# Substitutions in a nanobody against an Aeromonas glycosyltransferase

The target was a glycosyltransferase family 4 protein from Aeromonas.

Target sequence: MKKRCFNLAFIGRLDRHQKGLDFLTDVMKIVSERDDKFNYKLDVIGDGPYKNELIEQLSSVCNYSSNFSFCFHGWVENASNLMSQFDLIILPSRVEGIPTVLIEAIKNKVNIVAFNIDGVNKVLGPESLVTCFDTSMMADRIIDFCLSNIVTGYDKDYVDMLLNKDRFISEVFDAFNLSED

Starting nanobody: QVQLVESGGGLVQAGGSLRLSCAVSGRTSSIIVMGWFRQAPGKEREFVAGIFWGSGKTYVADSAKGRFTISRDNAKNSVYLQMDSLKPEDTALYYCAAIREGVTIYVSRAENYVYWGQGTQVTVSS

Predicted structure:
């Protein structure tokens, strides 16, 4: 009988330090070691200087565990169209402003787990925030989202304010035939 | 579309060496992993060796470890399998295969490879 597979994703530039991609590989190793009830698939959407090393490190995790797999997509235009296919977005960043992936996940009602960093912590509810930079705790939170009916909450008023600012900037850029994420 | 063409098979005596080549053409920029598999008569296709196209990191099956070496030449869009200390048990049809972007990456599992060559026969006589 085939175990249920939980679909996780990282979406963003493949920058080792800012995006915490070194944390990501450690987190996935811990998840695969601590839970054998589910299979875990990580979809990686993006490109950047850490690409080849990330792929190699994730492949190494597969060697340790039969319950982990991953898929590398490269850069995908309009990745928000893919959001609803994922059970959980992982944002292990050390530094963010308000990342586009966060807003898109909220719009698409996709669960998120992130480290409790400035910017992100003004948006997400406590169920989605993990003590910086505890990869063990992040792994446990990922498993908690898989095992229970946790749903990512967010500050609606703050997000609405950000979206109004973003729409204004986008309208100005459209008027000059320009665009901003 | 990616096309894979193997060459370099043949008859060799036990203890000998052989070098297989795989020429890769088409949309090669989408390739993540190249692999060599083999299939002996009446047996399942089995993993021999794999290589990550970008980093050059290699994986070799236990049955071939220490005897076979996989390598690549990205400028020539080619992958090689150097086979040393050949044994009669290595007799098989050898396939080159590839995993592309958008496919689950598992280097040793044939079902994750979406492009396959036609195979080149290796026969090791005692």
């Amino acid at each position: 009988m085939k175990k249920r597979c939980f679909n996780l994703a990282f979406i963003g530039r493949l920058d080792r330090h800012q995006k915490g991609l070194d944390f990501l590989t450690d987190v996935m190793k811990i998840v695969s070691e601590r839970d054998d009830k589910f299979n875990y698939k990580l979809d990686v959407i993006g490109d950047g200087p850490y690409k080849n090393e990330l792929i190699e490190q994730l492949s190494s995790v597969c060697n340790y565990s039969s319950n982990f797999s991953f898929c590398f997509h490269g850069w995908v235009e309009n990745a928000s169209n893919l959001m609803s296919q994922f059970d959980l977005i992982i944002l292990p960043s050390r530094v963010e402003g308000i990342p586009t992936v966060l807003i898109e996940a909220i719009k698409n009602k996709v669960n998120i787990v992130a480290f409790n960093i400035d910017g992100v912590n003004k948006v997400l509810g406590p169920e989605s925030l993990v003590t910086c930079f505890d990869t063990s705790m992040m792994a446990d939170r990922i498993i908690d989202f898989c095992l229970s009916n946790i749903v990512t909450g967010y500050d609606k008023d703050y997000v609405d304010m950000l979206l109004n600012k973003d729409r204004f900037i986008s309208e100005v850029f459209d008027a000059f035939n320009l665009s901003e994420d | 579309q990616v096309q894979l063409v193997e060459s370099g098979g043949g008859l060799v005596q036990a203890g000998g060496s052989l070098r297989l080549s795989c020429a890769v053409s088409g949309r090669t920029s989408s390739i993540i992993v190249m692999g060599w598999f083999r299939q002996a008569p009446g047996k399942e296709r089995e993993f021999v060796a794999g290589i990550f196209w970008g980093s050059g990191k290699t994986y070799v099956a236990d049955s071939a470890k220490g005897r076979f070496t996989i390598s690549r030449d990205n400028a020539k869009n080619s992958v090689y399998l150097q086979m040393d200390s050949l044994k009669p048990e290595d007799t098989a049809l050898y396939y080159c295969a590839a995993i592309r972007e958008g496919v689950t990456i598992y280097v040793s599992r044939a079902e994750n490879y979406v492009y396959w060559g036609q195979g080149t026969q290796v026969t090791v006589s005692s």

All structures and effects on binding described here were computed, not measured.

## Round 1: Gly54 to Ala

The first substitution added a methyl group at Gly54, in the nanobody's CDR2 (numbering runs sequentially along each chain). The starting design had no reliable placement on the target, so the glycine had no assignable partner.

The change was predicted to be deleterious. The variant could not be placed reliably either, leaving no contacts to explain the result, and the starting design remained the template.

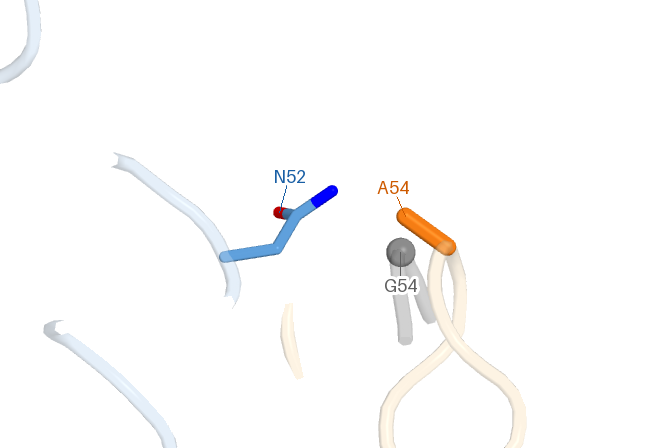
Binder Gly54 to Ala near target Asn52, with the old side chain in gray, the new one in orange and target residues in blue. Only one of the repeated predictions is pictured each time, with dashes for its possible hydrogen bonds; the text counts only contacts that most of the models share.

## Round 2: Gly102 to Ser

In CDR3, Gly102, likewise without a known partner, was replaced by serine.

This substitution was expected to hurt and was dropped. The binding mode stayed unresolved, so any cost of restricting a flexible glycine was conjecture.

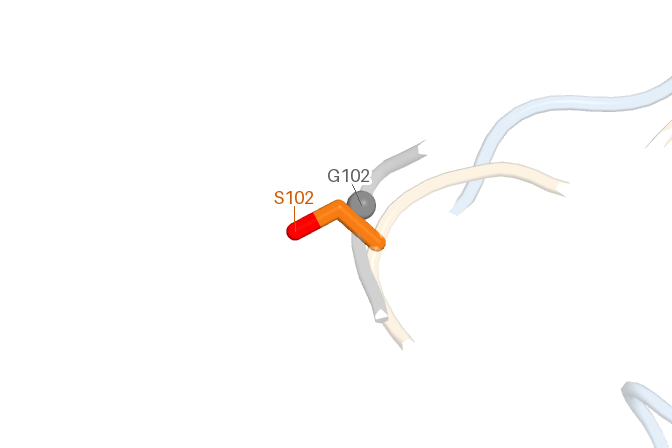
Binder Gly102 to Ser, with the old binder laid onto the new pose and no target residue close enough to be drawn.

## Round 3: Lys57 to Leu

Leucine removed the positive charge of CDR2 Lys57, whose contacts were also undefined.

The prediction was deleterious, and lysine stayed. With neither version docked convincingly, the structures offered no reason.

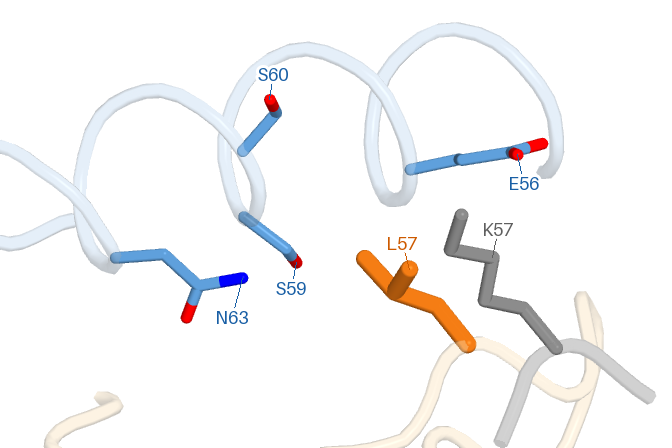
Binder Lys57 to Leu, with target Glu56, Ser59, Ser60 and Asn63.

## Round 4: Glu101 to Asn and Thr104 to Ile

Two CDR3 residues changed together: Glu101 became a neutral asparagine and Thr104 a hydrophobic isoleucine. Neither original residue had an established contact.

The pair was predicted to be beneficial, and the variant became the template. A credible complex now emerged, with Asn101 resting against target Phe72 and Ile104 against target Lys41, both strand residues. Removing a charge beside an aromatic ring may have helped, as may offering more nonpolar surface to a lysine's aliphatic stem, but the two effects could not be separated.

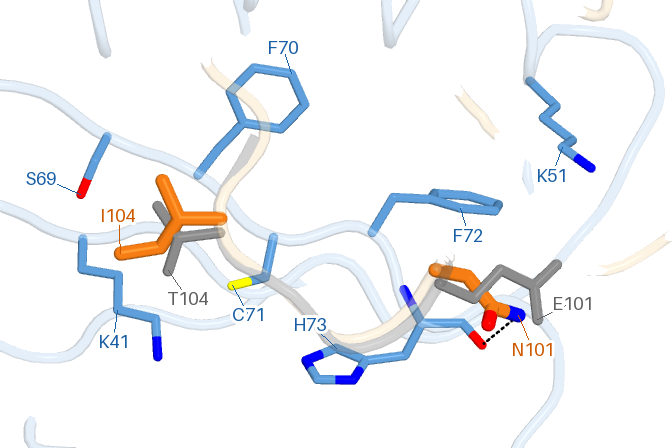
Binder Glu101 to Asn and Thr104 to Ile, with target Lys41, Lys51, Ser69, Phe70, Cys71, Phe72 and His73.

## Round 5: Val107 to Ile

CDR3 Val107, which only grazed Ser59 in the target's helix, was lengthened by one carbon to isoleucine.

The substitution was expected to hurt, so valine was retained. The variant no longer had a dependable pose. Space beside the helix may have been limited, although so faint an original contact explained little.

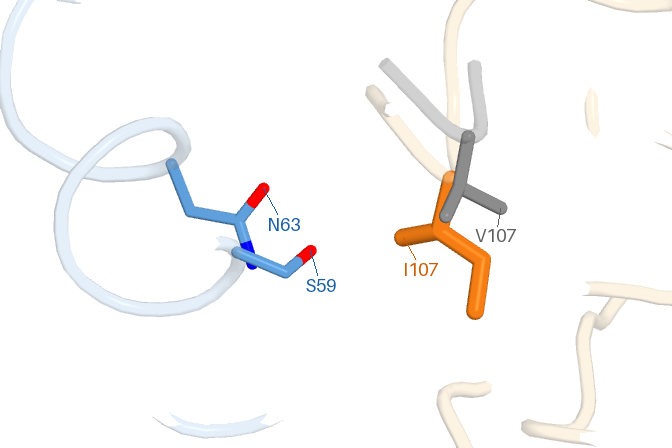
Binder Val107 to Ile, with target Ser59 and Asn63.

## Round 6: Lys57 to Ser and Gly102 to Asp

Serine replaced CDR2 Lys57, which lay against target Glu56. At the same time, aspartate replaced CDR3 Gly102, whose backbone was hydrogen-bonded to that of target Phe72.

Together they were predicted to be strongly deleterious, and both were discarded. The complex lost its defined arrangement. Removing a positive charge beside a glutamate and crowding a backbone pairing were both plausible causes, and this round could not distinguish them.

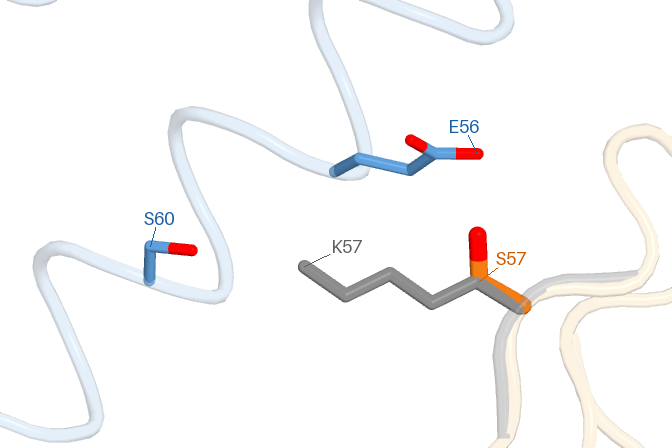
Binder Lys57 to Ser, with target Glu56 and Ser60, the variant laid onto the earlier design's pose.

## Round 7: Gly102 to Asn

Gly102, still paired with the backbone of target Phe72, was next changed alone to asparagine.

This was expected to hurt greatly, and the template was unchanged. Again no trustworthy pose was found. Since asparagine is uncharged, the likely difficulty was having a side chain at all where the two backbones approached closely.

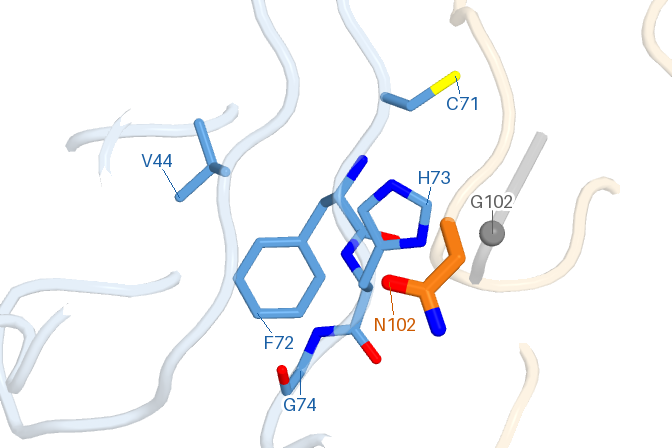
Binder Gly102 to Asn, with target Val44, Cys71, Phe72, His73 and Gly74, the variant laid onto the earlier design's pose.

## Round 8: Tyr106 to His

Histidine took the place of CDR3 Tyr106, which made only marginal contact with Cys62 in the target's helix.

A large benefit was predicted, and this variant became the template. His106 settled against Cys62 more fully than tyrosine had. The smaller ring probably fitted closer to the helix while still presenting a flat face to the cysteine.

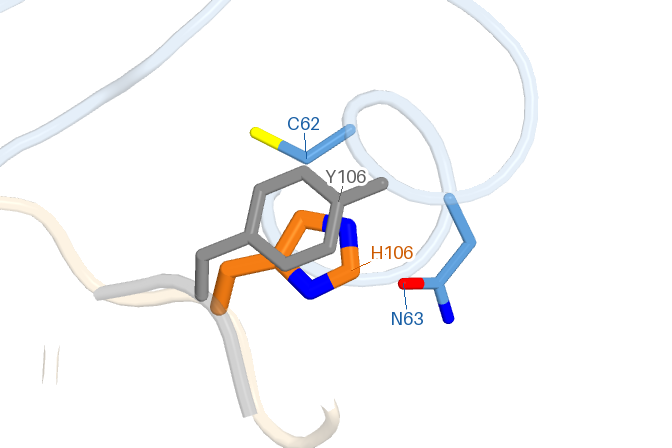
Binder Tyr106 to His, with target Cys62 and Asn63.

## Round 9: Phe52 to Ser

The ring of CDR2 Phe52 lay across Ile55 and Ser59 of the target's helix. It was cut back to serine.

The substitution was predicted to be highly deleterious and was not kept. Ser52 made no lasting contact with the target, presumably because it was too short and polar to cover the surface that the ring had buried.

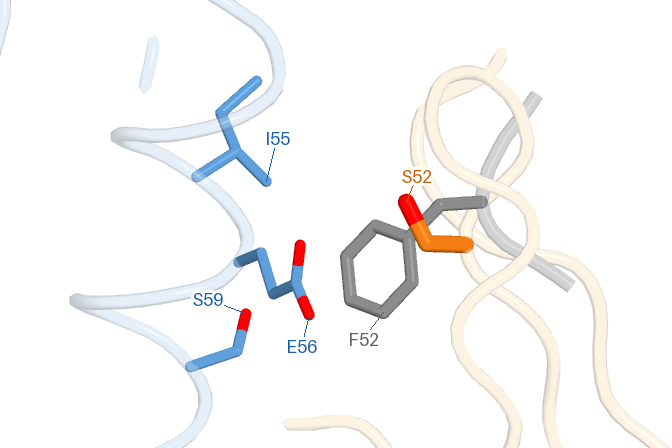
Binder Phe52 to Ser, with target Ile55, Glu56 and Ser59.

## Round 10: Ser55 to Trp

CDR2 Ser55 sat against target Asn52 and formed a hydrogen bond with target Glu56. A bulky tryptophan was put in its place.

The change was expected to hurt, and the template kept its serine. Trp55 touched target Asn52 and Ile55, but the hydrogen bond disappeared, and binder Phe52 lost its contact with target Ser59. The indole seemed to gain its own packing by disturbing a neighbor's.

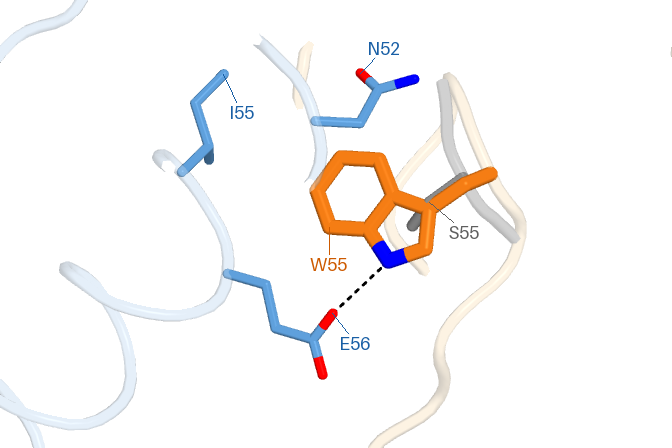
Binder Ser55 to Trp, with target Asn52, Ile55 and Glu56.

## Round 11: Tyr59 to Gln

Glutamine was substituted for CDR2 Tyr59, which just brushed Asn63 of the target's helix.

This was expected to help and was carried into the template. Gln59 formed a hydrogen bond with Asn63. Its flexible amide, able both to donate and to accept, probably matched the asparagine better than a rigid phenol had.

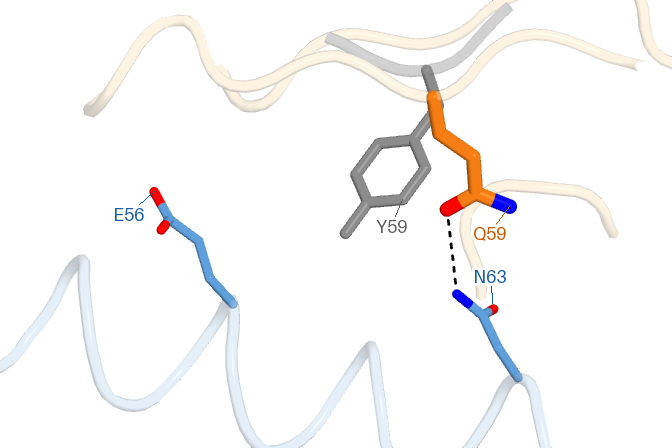
Binder Tyr59 to Gln, with target Glu56 and Asn63.

## Round 12: Phe52 to His

Binder Phe52, by now in contact with target Ile55, Glu56 and Ser59, was exchanged for histidine.

The predicted effect was strongly deleterious, so phenylalanine stayed. The variant could not be positioned with confidence. Taken with the serine result, this suggested that the site needed a large nonpolar surface, which a smaller, polar ring did not supply.

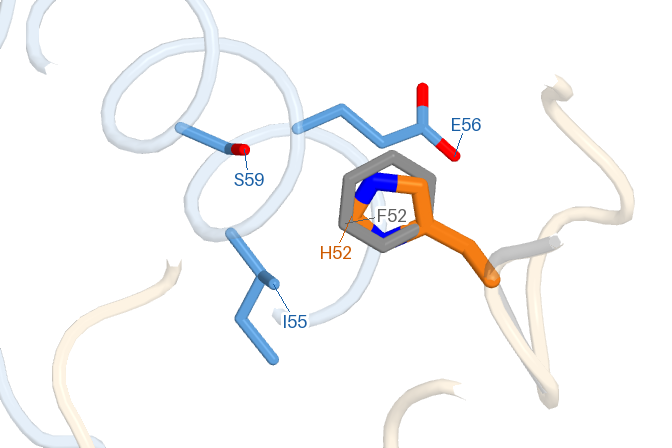
Binder Phe52 to His, with target Ile55, Glu56 and Ser59, the variant laid onto the earlier design's pose.

## Round 13: Gly102 to Arg

Arginine was introduced at binder Gly102, the backbone partner of target Phe72.

It was expected to hurt severely and was set aside. Yet Arg102 preserved the backbone pairing, added hydrogen bonds to the backbones of target His73 and Trp75, and leaned on His73. These contacts did not explain the outcome. As serine and asparagine had also fared worse than glycine, the loop may have depended on a conformation that glycine adopts most easily.

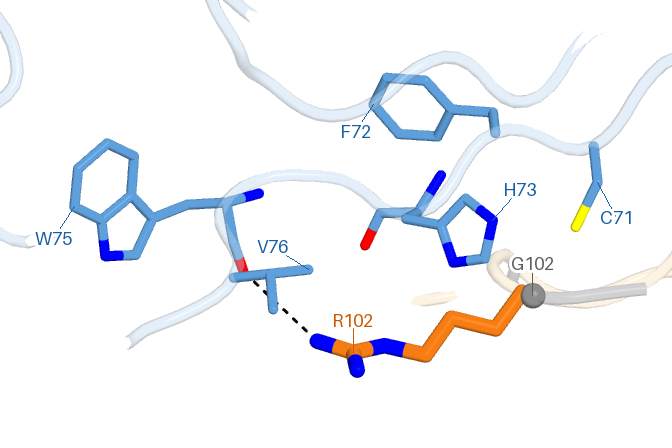
Binder Gly102 to Arg, with target Cys71, Phe72, His73, Trp75 and Val76.

## Round 14: Arg109 to Gly

CDR3 Arg109 reached only lightly to Ser66, in a target loop. Substitution with glycine removed its side chain.

The prediction was markedly deleterious, and arginine was retained. Gly109 had no persistent target partner, but the loss of so slight a contact hardly accounted for the effect. Arginine may have supported the shape of CDR3, or glycine may have made the loop too mobile.

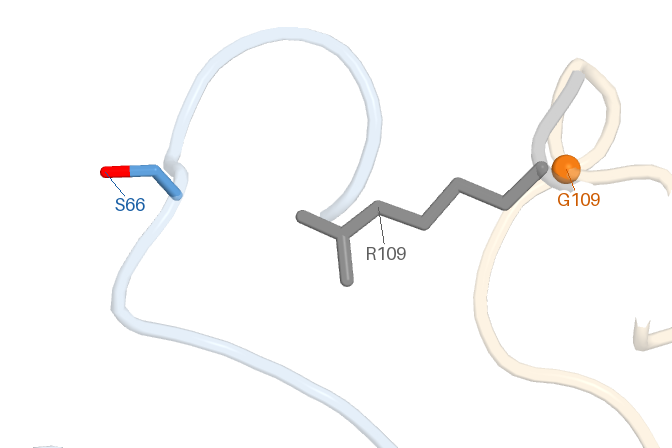
Binder Arg109 to Gly, with target Ser66.

## Round 15: Ser55 to Gly

Binder Ser55, hydrogen-bonded to target Glu56, was reduced to glycine.

The substitution was predicted to be beneficial and was adopted. Gly55 only skimmed target Asn52 and Glu56, but nearby binder Lys57 gained a backbone hydrogen bond with Glu56 and a hydrogen bond with target Ser60. A small, flexible residue probably let CDR2 sit better against the helix, consistent with the cost of tryptophan here.

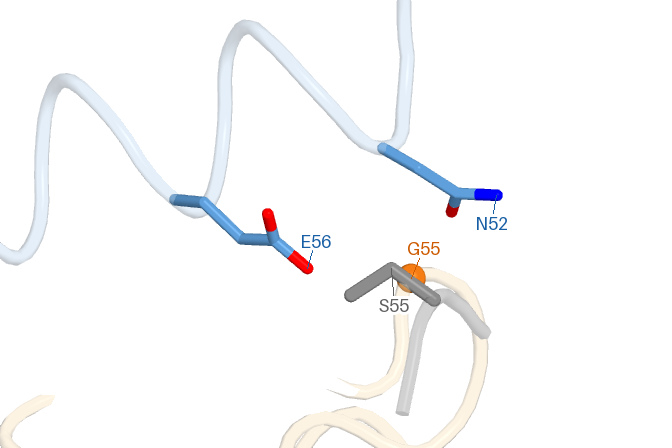
Binder Ser55 to Gly, with target Asn52 and Glu56.

## The final design

The best design combined Ser55 to Gly, Tyr59 to Gln, Glu101 to Asn, Thr104 to Ile and Tyr106 to His. It was predicted to bind far better than the starting nanobody, with a well-defined interface.

Final nanobody: QVQLVESGGGLVQAGGSLRLSCAVSGRTSSIIVMGWFRQAPGKEREFVAGIFWGGGKTQVADSAKGRFTISRDNAKNSVYLQMDSLKPEDTALYYCAAIRNGVIIHVSRAENYVYWGQGTQVTVSS

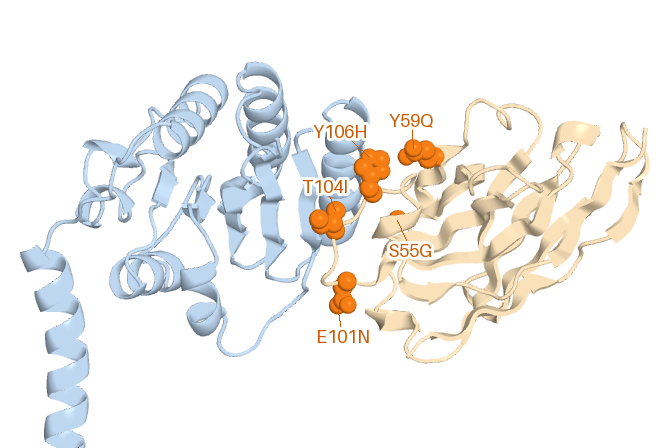
The final complex, with the target in pale blue, the binder in pale orange and the side chains that differ from the start as orange spheres.

## What the target wants from a binder

The predictions favored a binder that engaged both a helix and the adjoining strand. On the helix, they favored a large hydrophobic ring at binder position 52, covering target Ile55, Glu56 and Ser59. Polar partners lay alongside: binder Lys57 for target Glu56 and Ser60, and binder Gln59 for target Asn63. Glycine did best at binder position 55, and the compact ring of binder His106 suited target Cys62.

Along the strand, the modelled interface used backbone hydrogen bonds from binder Gly102 to target Phe72 and from binder Ile105 to target Phe70, against which Ile105 also packed. Binder Ile32 bridged target Ile55 and Phe72. Binder Asn101 lay on Phe72, and binder Ile104 ended up against target Ser69 and Cys71, although these two substitutions were only tested together.

In the binder, the predictions argued against any of the tested replacements for Gly102, smaller polar residues at 52, bulk at 55, lengthening Val107 and removing the side chain of Arg109. Additional contacts were no guarantee of better predicted binding, and the favored substitutions in the docked complex were those that appeared to let the loops fit closely.